The target was the archaeal twitching motility protein PilT.

Target sequence: MVMRKMKVVADTNFLLMPFQFKINLDAELRRLFGKYEVYVPSAVLEELENIGATDAKAALKLASRYRVVKCPECMEADECVLWVAKSIGGAVMTNDKVLREWARREGLAVVYMRGKSHLVCDGVQ

Starting nanobody, numbered sequentially along the chain: QVQLVESGGGLVQAGGSLRLSCAASGFTDDIIWMAWYRQAPGKEREWVAAIALAVGDTKYADSVKGRFTISRDNAKNTVYLQMNSLKPEDTAVYYCYVQSYDEYWGQGTQVTVSA

Co-folded model of the target and the binder:
């Protein structure tokens, strides 16, 4: 018997969100999916390091608890998020409208914040 | 024990074709994506083609787009690189790459394209 674990891939804005809007990311993911695994592309970590603000440092500490996946060279963070999601058959976690639309056009489920208070998932049930 | 076994390299005339293979075995963690890289003498290693294993999507370097095709055989855990319309500038050592929990490199296979 194979237990299904929802695989999700976080972008930079999504990792900043818990510190900007006081959302408990793990509680929301557990509510949505039960069992889940969070992946962070290496290009996303690089973006967080370059921001350098207090929220970005907190996001880096949060991200250290998740699985990091190296990006192919020449991929920007948004492209690598999609690549990793396609590589693992996972959903894209992003609050960026453009990346959300891109992921949906590629047939990937998306997780995003609604009403500054909770997470929703679109494209998978 | 992790093993990457590369094959298919050789000497070929410009305009010819070669097919590289990389058989991956011994992985206990999921393989996430696989790729081919190459390194010409005196140059930095460069990415050539990659495949996202769950959905099979592919991406190519501009220099090989339309000429090279990366593909996989999930039953054999094998990735291929079909190289058509080869040019002398394609001469390099070609390396298989696996991104799993860690990253893994093959030993490389030489491709030489004569004018």
């Amino acid at each position: 018997m194979v237990m299904r674990k929802m695989k999700v891939v976080a972008d930079t804005n999504f990792l900043l969100m818990p510190f900007q809007f006081k959302i408990n990311l793990d509680a929301e993911l557990r509510r949505l999916f039960g069992k889940y695994e969070v992946y962070v592309p290496s290009a996303v970590l690089e973006e967080l390091e370059n921001i350098g603000a207090t929220d970005a440092k907190a996001a880096l500490k949060l991200a250290s608890r998740y699985r990091v996946v190296k990006c192919p060279e020449c991929m920007e963070a948004d492209e690598c998020v999609l690549w990793v999601a396609k590589s693992i058959g996972g959903a894209v976690m992003t609050n960026d409208k453009v990346l959300r639309e891109w992921a949906r056009r590629e047939g990937l489920a998306v997780v995003y914040m609604r009403g500054k208070s909770h997470l929703v998932c679109d494209g998978v049930q | 024990q992790v093993q990457l076994v590369e094959s298919g390299g050789g000497l070929v005339q410009a305009g010819g074709s070669l097919r590289l293979s990389c058989a991956a075995s011994g992985f206990t963690d999921d393989i996430i994506w696989m790729a081919w890289y190459r390194q010409a003498p005196g140059k930095e290693r460069e990415w050539v083609a990659a495949i996202a294993l769950a959905v099979g999507d592919t991406k190519y370097a501009d220099s090989v787009k339309g000429r090279f095709t990366i593909s996989r055989d999930n039953a054999k855990n094998t990735v291929y690189l079909q190289m058509n319309s080869l040019k002398p500038e394609d001469t390099a050592v070609y390396y298989c790459y696996v991104q799993s929990y860690d990253e893994y490199w093959g030993q490389g296979t030489q491709v030489t394209v004569s004018a």

All structures and binding outcomes described here were computed, and none was measured.

In the first round, Leu53Gly left predicted binding to the target about steady. Binder Leu53, in CDR2, only grazed target Ser87, and glycine did the same. The leucine side chain therefore appeared to contribute little to the interface, and the starting design remained the running best.

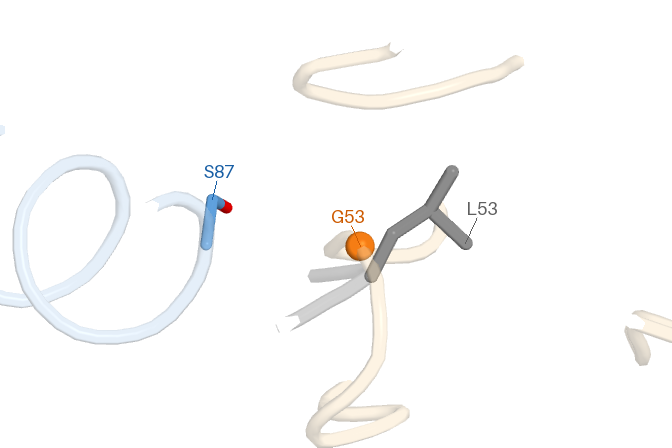
Leu53Gly beside target Ser87, with the old side chain in gray, the new residue in orange and the target in blue. The close-ups each come from a single predicted structure, whose polar contacts are dashed; only those that persist from model to model count as bonds in the text.

The binder with Ala52Met was expected to bind less avidly than the running best. Ala52, also in CDR2, lay against the helical target residues Trp83 and Ser87. Methionine kept Trp83 but exchanged Ser87 for Lys86, while binder Ala54 lost its packing against target Ser87, and binder Val55 and Asp57 lost theirs against Lys86. The long side chain may have fitted poorly between loop and helix, and it was not retained.

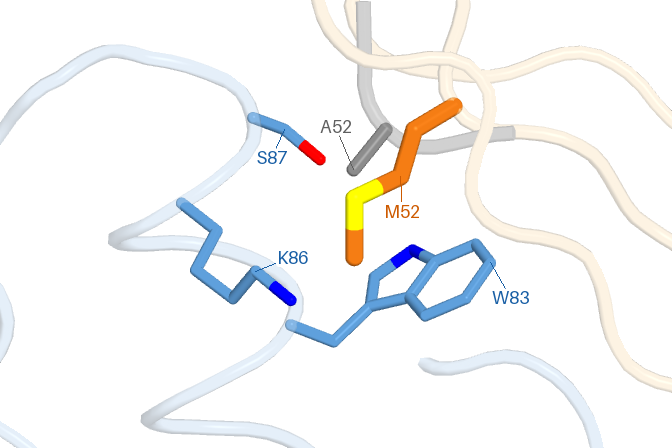
Ala52Met with target Trp83, Lys86 and Ser87.

In the Asp57Asn variant, the modelled interaction with the target was weakened. The CDR2 aspartate had packed against target Lys86 and formed a salt bridge with it, despite lying near the like-charged target Glu106. Neutral asparagine rested on target Trp83 instead, and binder Tyr37 lost its hydrogen bond and packing with target Glu73. The salt bridge was probably worth more than relief from the nearby repulsion, and Asp57 stayed.

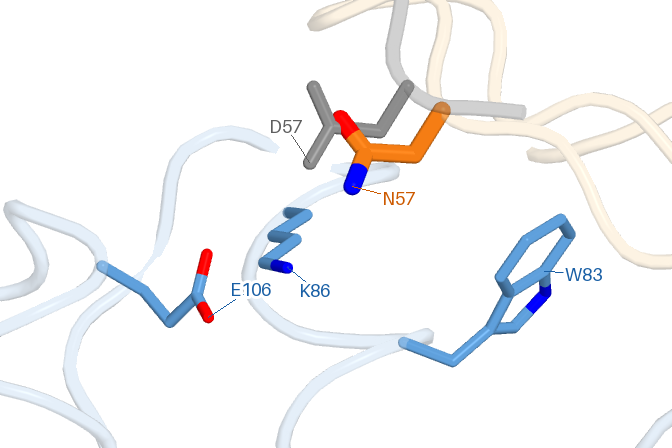
Asp57Asn with target Trp83, Lys86 and Glu106.

Introduced together, Asp30Gln + Ile32Trp + Trp33Met + Ala50Tyr gave a predicted affinity that was severely compromised. In CDR1, Asp30 had formed a salt bridge with target Lys7, and Ile32 had lain against target Val69 and Ile88. Binder Trp33 had hydrogen-bonded to the backbone of target Lys70 and covered Cys71, Pro72 and Trp83, the last also met by binder Ala50. The variant could not be placed reliably on the target, and no single substitution could be blamed.

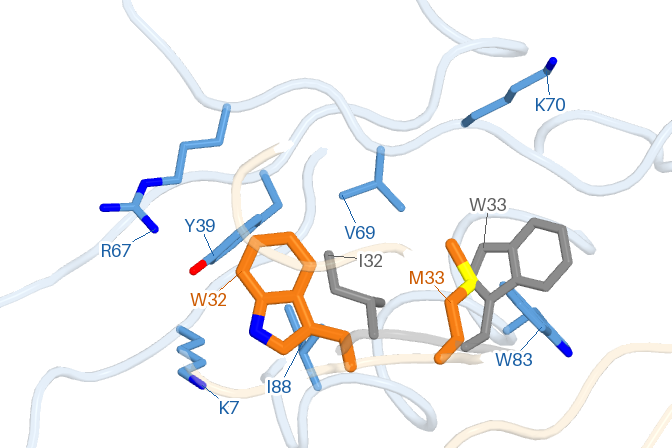
Ile32Trp + Trp33Met amid target residues including Val69, Lys70, Trp83 and Ile88.

As far as predicted binding went, Ala52His was strongly detrimental. No dependable bound arrangement emerged, so the histidine's contacts were unknown. A rigid imidazole ring may have been too bulky for the space where the alanine methyl group had met target Trp83 and Ser87.

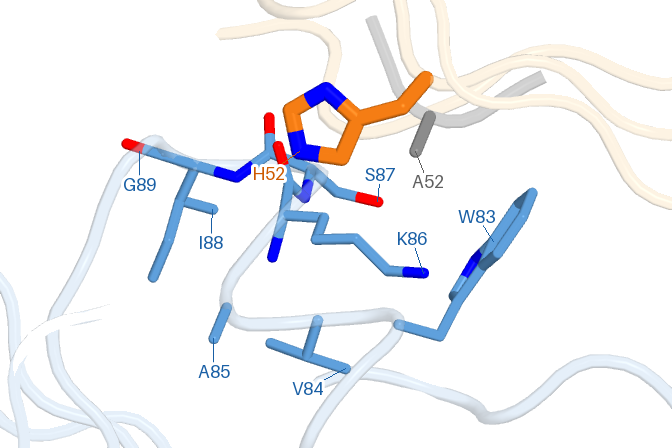
Ala52His laid onto the earlier design's pose, with target residues Trp83 through Gly89.

For Ala52Tyr, computed binding was likewise far lower than for the running best. The alanine's fit against target Trp83 and Ser87 gave way to a complex too uncertain to interpret. Although aromatic rings can stack on tryptophan, the result suggested that this position offered no room for one.

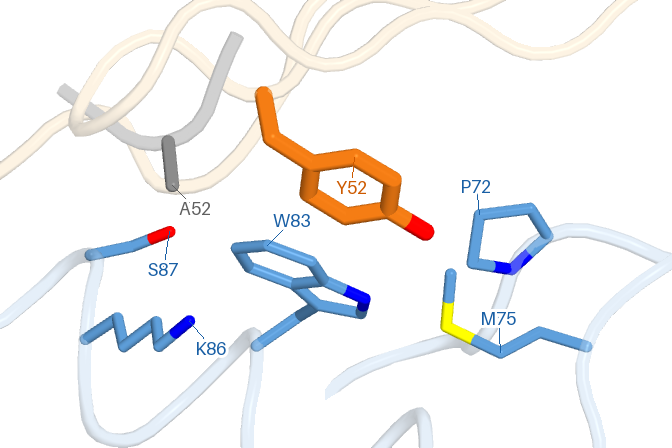
Ala52Tyr with target Pro72, Met75, Trp83, Lys86 and Ser87.

The binder with Ile51Pro was predicted to bind far less avidly than the running best. Ile51, in CDR2, made only glancing contact with target Trp83, so lost packing hardly explained the result, and the variant had no well-defined position on the target. Proline lacks a backbone amide hydrogen and restricts the chain, so it may have distorted the segment carrying binder Ala50 and Ala52. The starting design still stood.

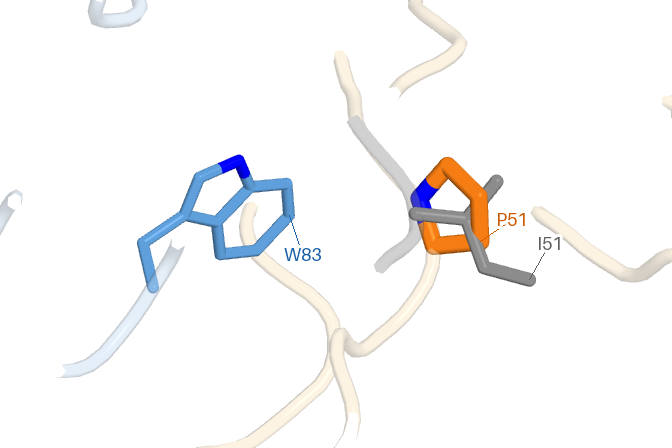
Ile51Pro laid onto the earlier design's pose, with target Trp83.

In the Ala52Ile variant, the predicted interaction was strengthened, and this design became the running best. Isoleucine kept the alanine's contacts with target Trp83 and Ser87 and added Lys86. Elsewhere, binder Ile32 gained a backbone hydrogen bond to target Ser87, and binder Lys59 came to rest against target Trp83. Binder Ala54, Val55 and Asp57 lost the same packing as they had with methionine, so those losses alone did not decide the outcome. A compact, branched side chain apparently filled the space against the helix well enough to compensate.

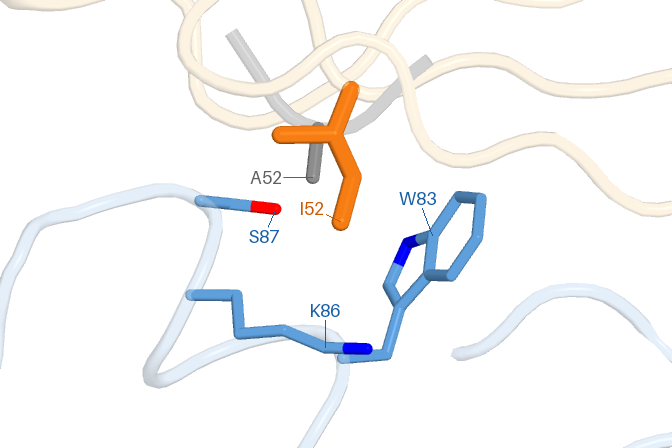
Ala52Ile with target Trp83, Lys86 and Ser87.

Introduced into the Ile52 design, Ile32Leu + Ala54Pro + Asp57Leu + Tyr101Arg gave a computed affinity that was greatly compromised, and the set was discarded. It removed the charge that paired binder Asp57 with target Lys86, put proline into CDR2 at the edge of the interface, and altered the side chains lying against target Val69, Ile88 and Arg67. The lost salt bridge was a plausible contributor, given the asparagine result, but the complex was too uncertain to show new contacts and the individual effects could not be separated.

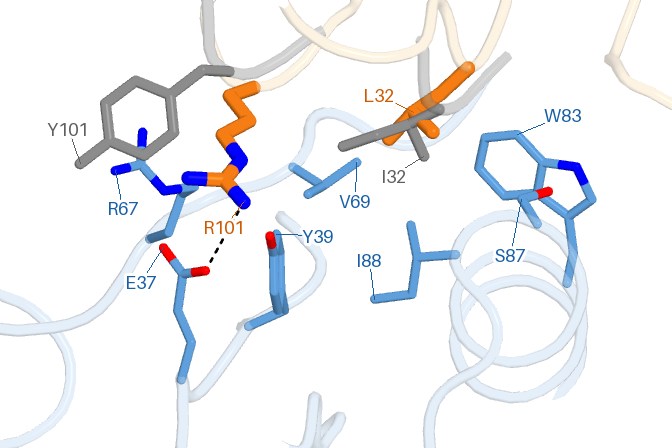
Ile32Leu + Tyr101Arg amid target residues including Tyr39, Arg67, Val69 and Ile88.

In terms of predicted binding, Gln99Ser was roughly neutral. The CDR3 glutamine packed against Val69 on a target strand, whereas the shorter serine scarcely reached it. That packing seemed to matter little by itself, and the running best kept Gln99.

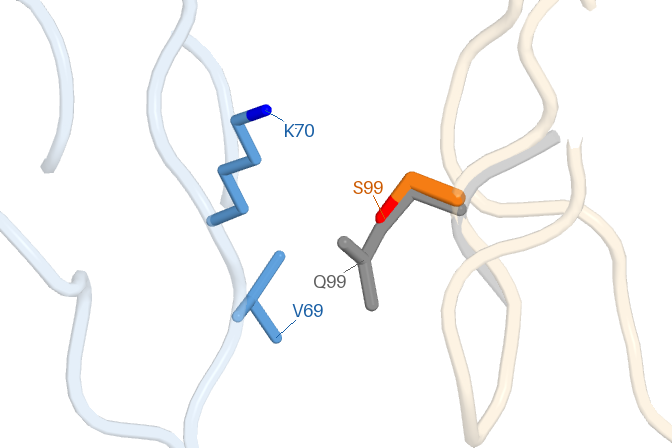
Gln99Ser with target Val69 and Lys70.

For Ile32Leu alone, predicted binding was higher, and the substitution joined Ile52 in the running best. Leucine retained the hydrophobic contacts with target Val69 and Ile88, and packed against Ser87 in place of the earlier backbone hydrogen bond. Binder Tyr101 gained contact with target Tyr39, while binder Asp30 lost its salt bridge to target Lys7. Moving the branch point one carbon outward may have suited this nonpolar patch. The result also suggested that Leu32 had not, by itself, caused the decline in the earlier combination.

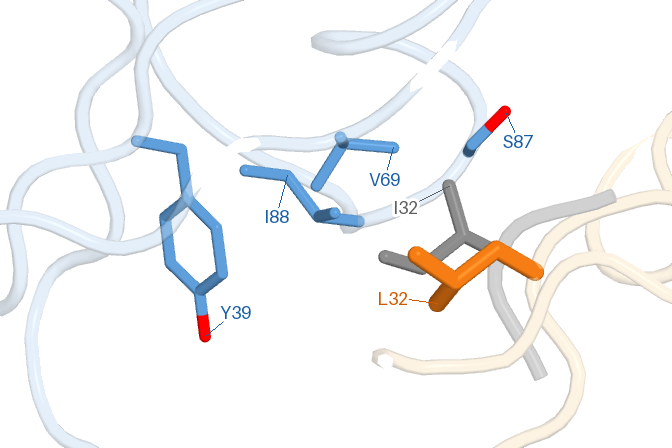
Ile32Leu with target Tyr39, Val69, Ser87 and Ile88.

The binder with Leu53Ile + Gln99Glu + Ser100Ala + Tyr101Arg was expected to bind more avidly than the running best, and all four substitutions were carried forward. Position 53 made no lasting target contact before or after. In CDR3, Glu99 preserved the packing that glutamine had by then made against target Val69 and Lys70, and added a hydrogen bond to the Lys70 backbone. Binder Ala100 formed a backbone hydrogen bond to target Arg67, where serine had had no stable partner. Binder Arg101 still lay against Arg67 but lost target Tyr39 and brought two positive charges together. The new hydrogen bonds may have outweighed that repulsion, although no substitution was tested in isolation.

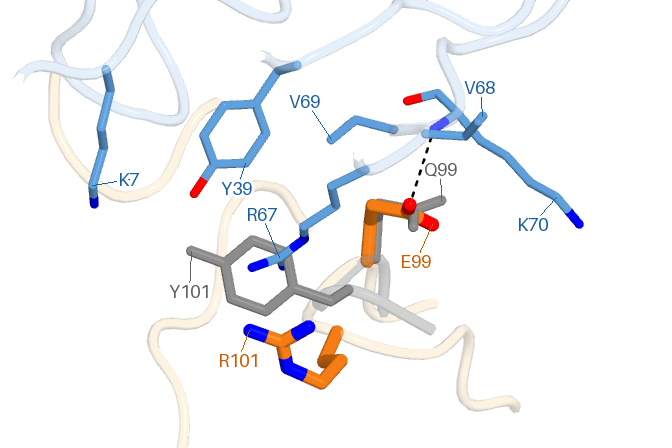
Gln99Glu + Tyr101Arg amid target residues including Tyr39, Arg67, Val69 and Lys70.

In the Ile52Asn variant, the modelled interaction was essentially preserved. Asparagine gave up the isoleucine's contact with target Lys86 but still met Trp83 and Ser87, hydrogen-bonding to Ser87 and to the Trp83 backbone. Binder Ala54 regained target Ser87 and binder Asp57 was no longer close to target Glu106, whereas binder Trp47 and Lys59 lost their packing against target Pro72 and Trp83, respectively. Polar bonds apparently made up for lost nonpolar contact, and Ile52 was kept.

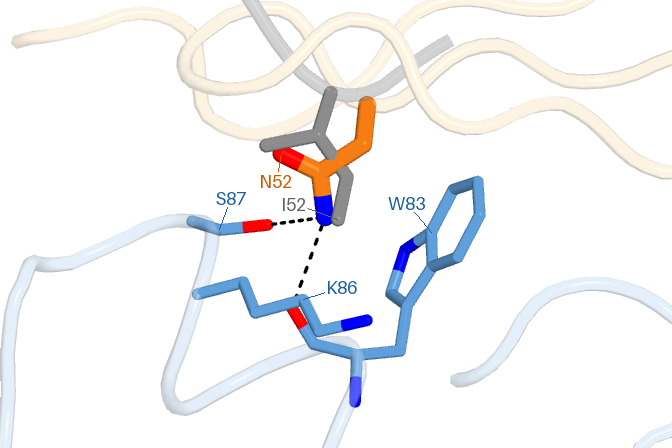
Ile52Asn with target Trp83, Lys86 and Ser87.

Introduced in the next round, Ile52Tyr gave a sharply compromised predicted affinity. Isoleucine had fitted against target Trp83, Lys86 and Ser87, but the tyrosine variant yielded no trustworthy complex. This repeated the tyrosine result from the starting design and supported the inference that a ring was too large here.

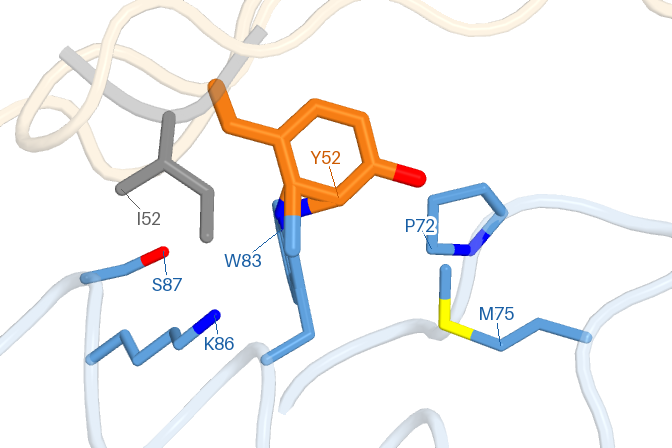
Ile52Tyr with target Pro72, Met75, Trp83, Lys86 and Ser87.

As far as computed binding went, Ile52Val was about neutral. Valine, branched like isoleucine but one carbon smaller, reached the same target residues, Trp83, Lys86 and Ser87, and binder Asp57 recovered its packing against Lys86. The extra carbon thus seemed dispensable, although the running best retained isoleucine.

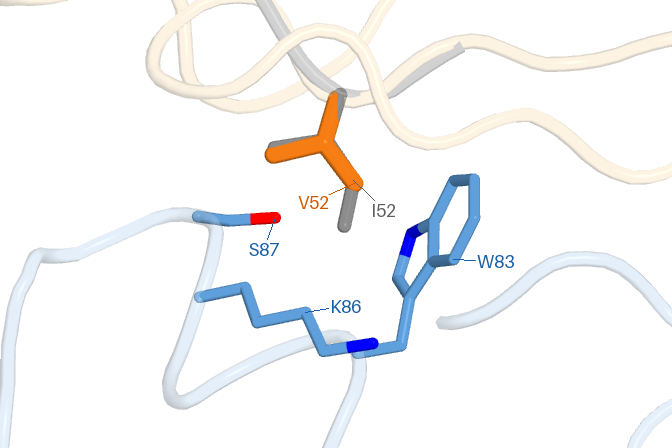
Ile52Val with target Trp83, Lys86 and Ser87.

For Val55Thr, predicted binding was broadly steady. Both CDR2 side chains merely brushed target Lys86. Exchanging a methyl for a hydroxyl group probably mattered little at so peripheral a site, and Val55 stayed.

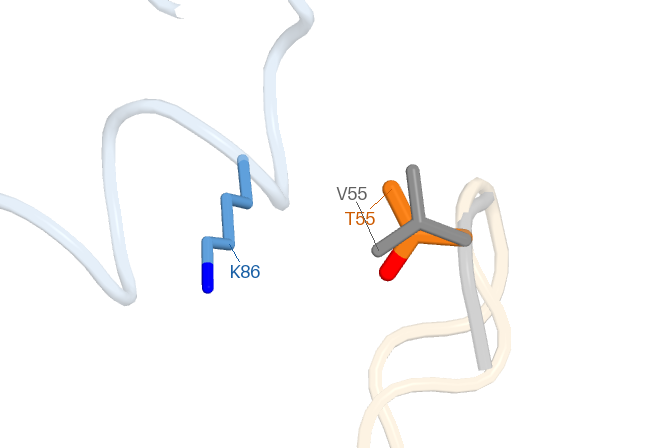
Val55Thr beside target Lys86.

The binder with Asp30Val + Trp33Leu + Glu99Tyr + Arg101Lys was predicted to bind much less avidly than the running best, and its placement on the target was unresolved. Binder Asp30 had only skimmed target Lys7, and lysine conserved the charge at position 101, next to target Arg67. Binder Trp33 and Glu99, however, had both hydrogen-bonded to the backbone of target Lys70. Leucine could supply neither the indole's hydrogen bond nor its broad surface against target Lys70, Cys71, Pro72 and Trp83, which made it a likely but unproven contributor.

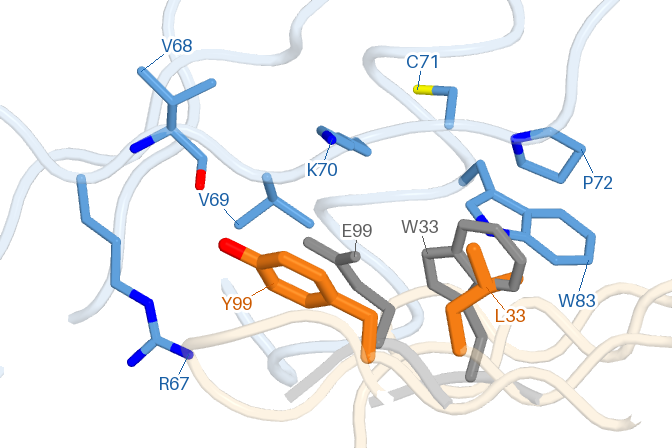
Trp33Leu + Glu99Tyr laid onto the earlier design's pose, with target Arg67 through Pro72 and Trp83.

In the Leu32Asp variant, the predicted interaction was weakened. Aspartate formed a salt bridge with target Arg67 but gave up the leucine's packing against target Val69, Ser87 and Ile88. The new charge pair apparently did not repay the loss of hydrophobic contact, and Leu32 was retained.

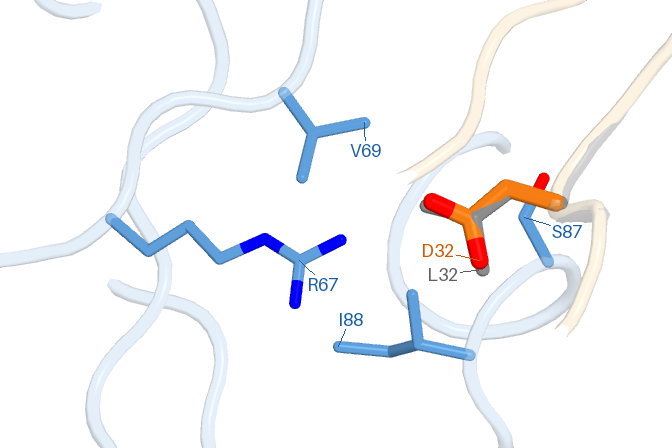
Leu32Asp with target Arg67, Val69, Ser87 and Ile88.

The best design overall carried Ile32Leu + Ala52Ile + Leu53Ile + Gln99Glu + Ser100Ala + Tyr101Arg. It was predicted to bind far better than the starting nanobody, and its interface was modelled with confidence.

Final sequence: QVQLVESGGGLVQAGGSLRLSCAASGFTDDILWMAWYRQAPGKEREWVAAIIIAVGDTKYADSVKGRFTISRDNAKNTVYLQMNSLKPEDTAVYYCYVEARDEYWGQGTQVTVSA

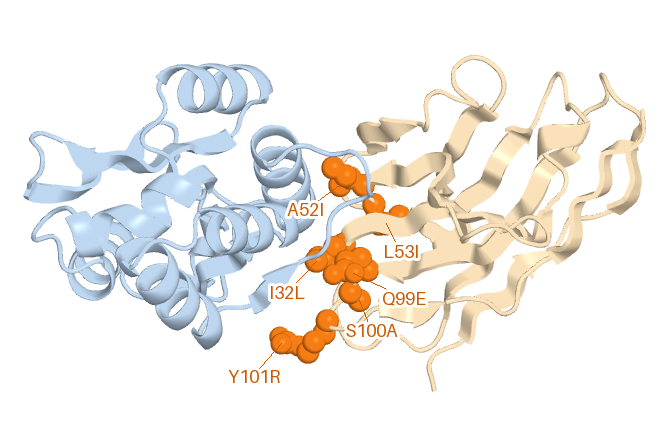
The whole final complex, with the target in pale blue, the binder in pale orange and the side chains that differ from the start as orange spheres.

Taken together, the predictions favored a binder that covered both the target helix bearing Trp83, Lys86, Ser87 and Ile88 and the strand and loop from Arg67 to Glu73. At binder position 52 they favored a compact, branched side chain, with isoleucine, valine and asparagine performing alike. At position 32 they favored an aliphatic residue, leucine over isoleucine, against target Val69 and Ile88. At position 57 they favored a negative charge facing target Lys86. Binder Trp33 bridged the two target segments and appeared worth keeping, although it was only replaced in combinations. Binder Glu99 and Ala100 added hydrogen bonds to target Lys70 and Arg67, but were supported only as part of a group.

The modelled interface also included contacts whose importance was never tested: framework Tyr37 and Trp47 with target Glu73 and Pro72, and salt bridges from binder Lys59 and Glu103 to target Glu79 and Lys70, respectively. Binder positions 53 and 55 tolerated the changes tried. The predictions disfavored methionine and especially rings at position 52, proline at 51, aspartate at 32 and loss of the charge at 57, as well as both combinations that removed Trp33.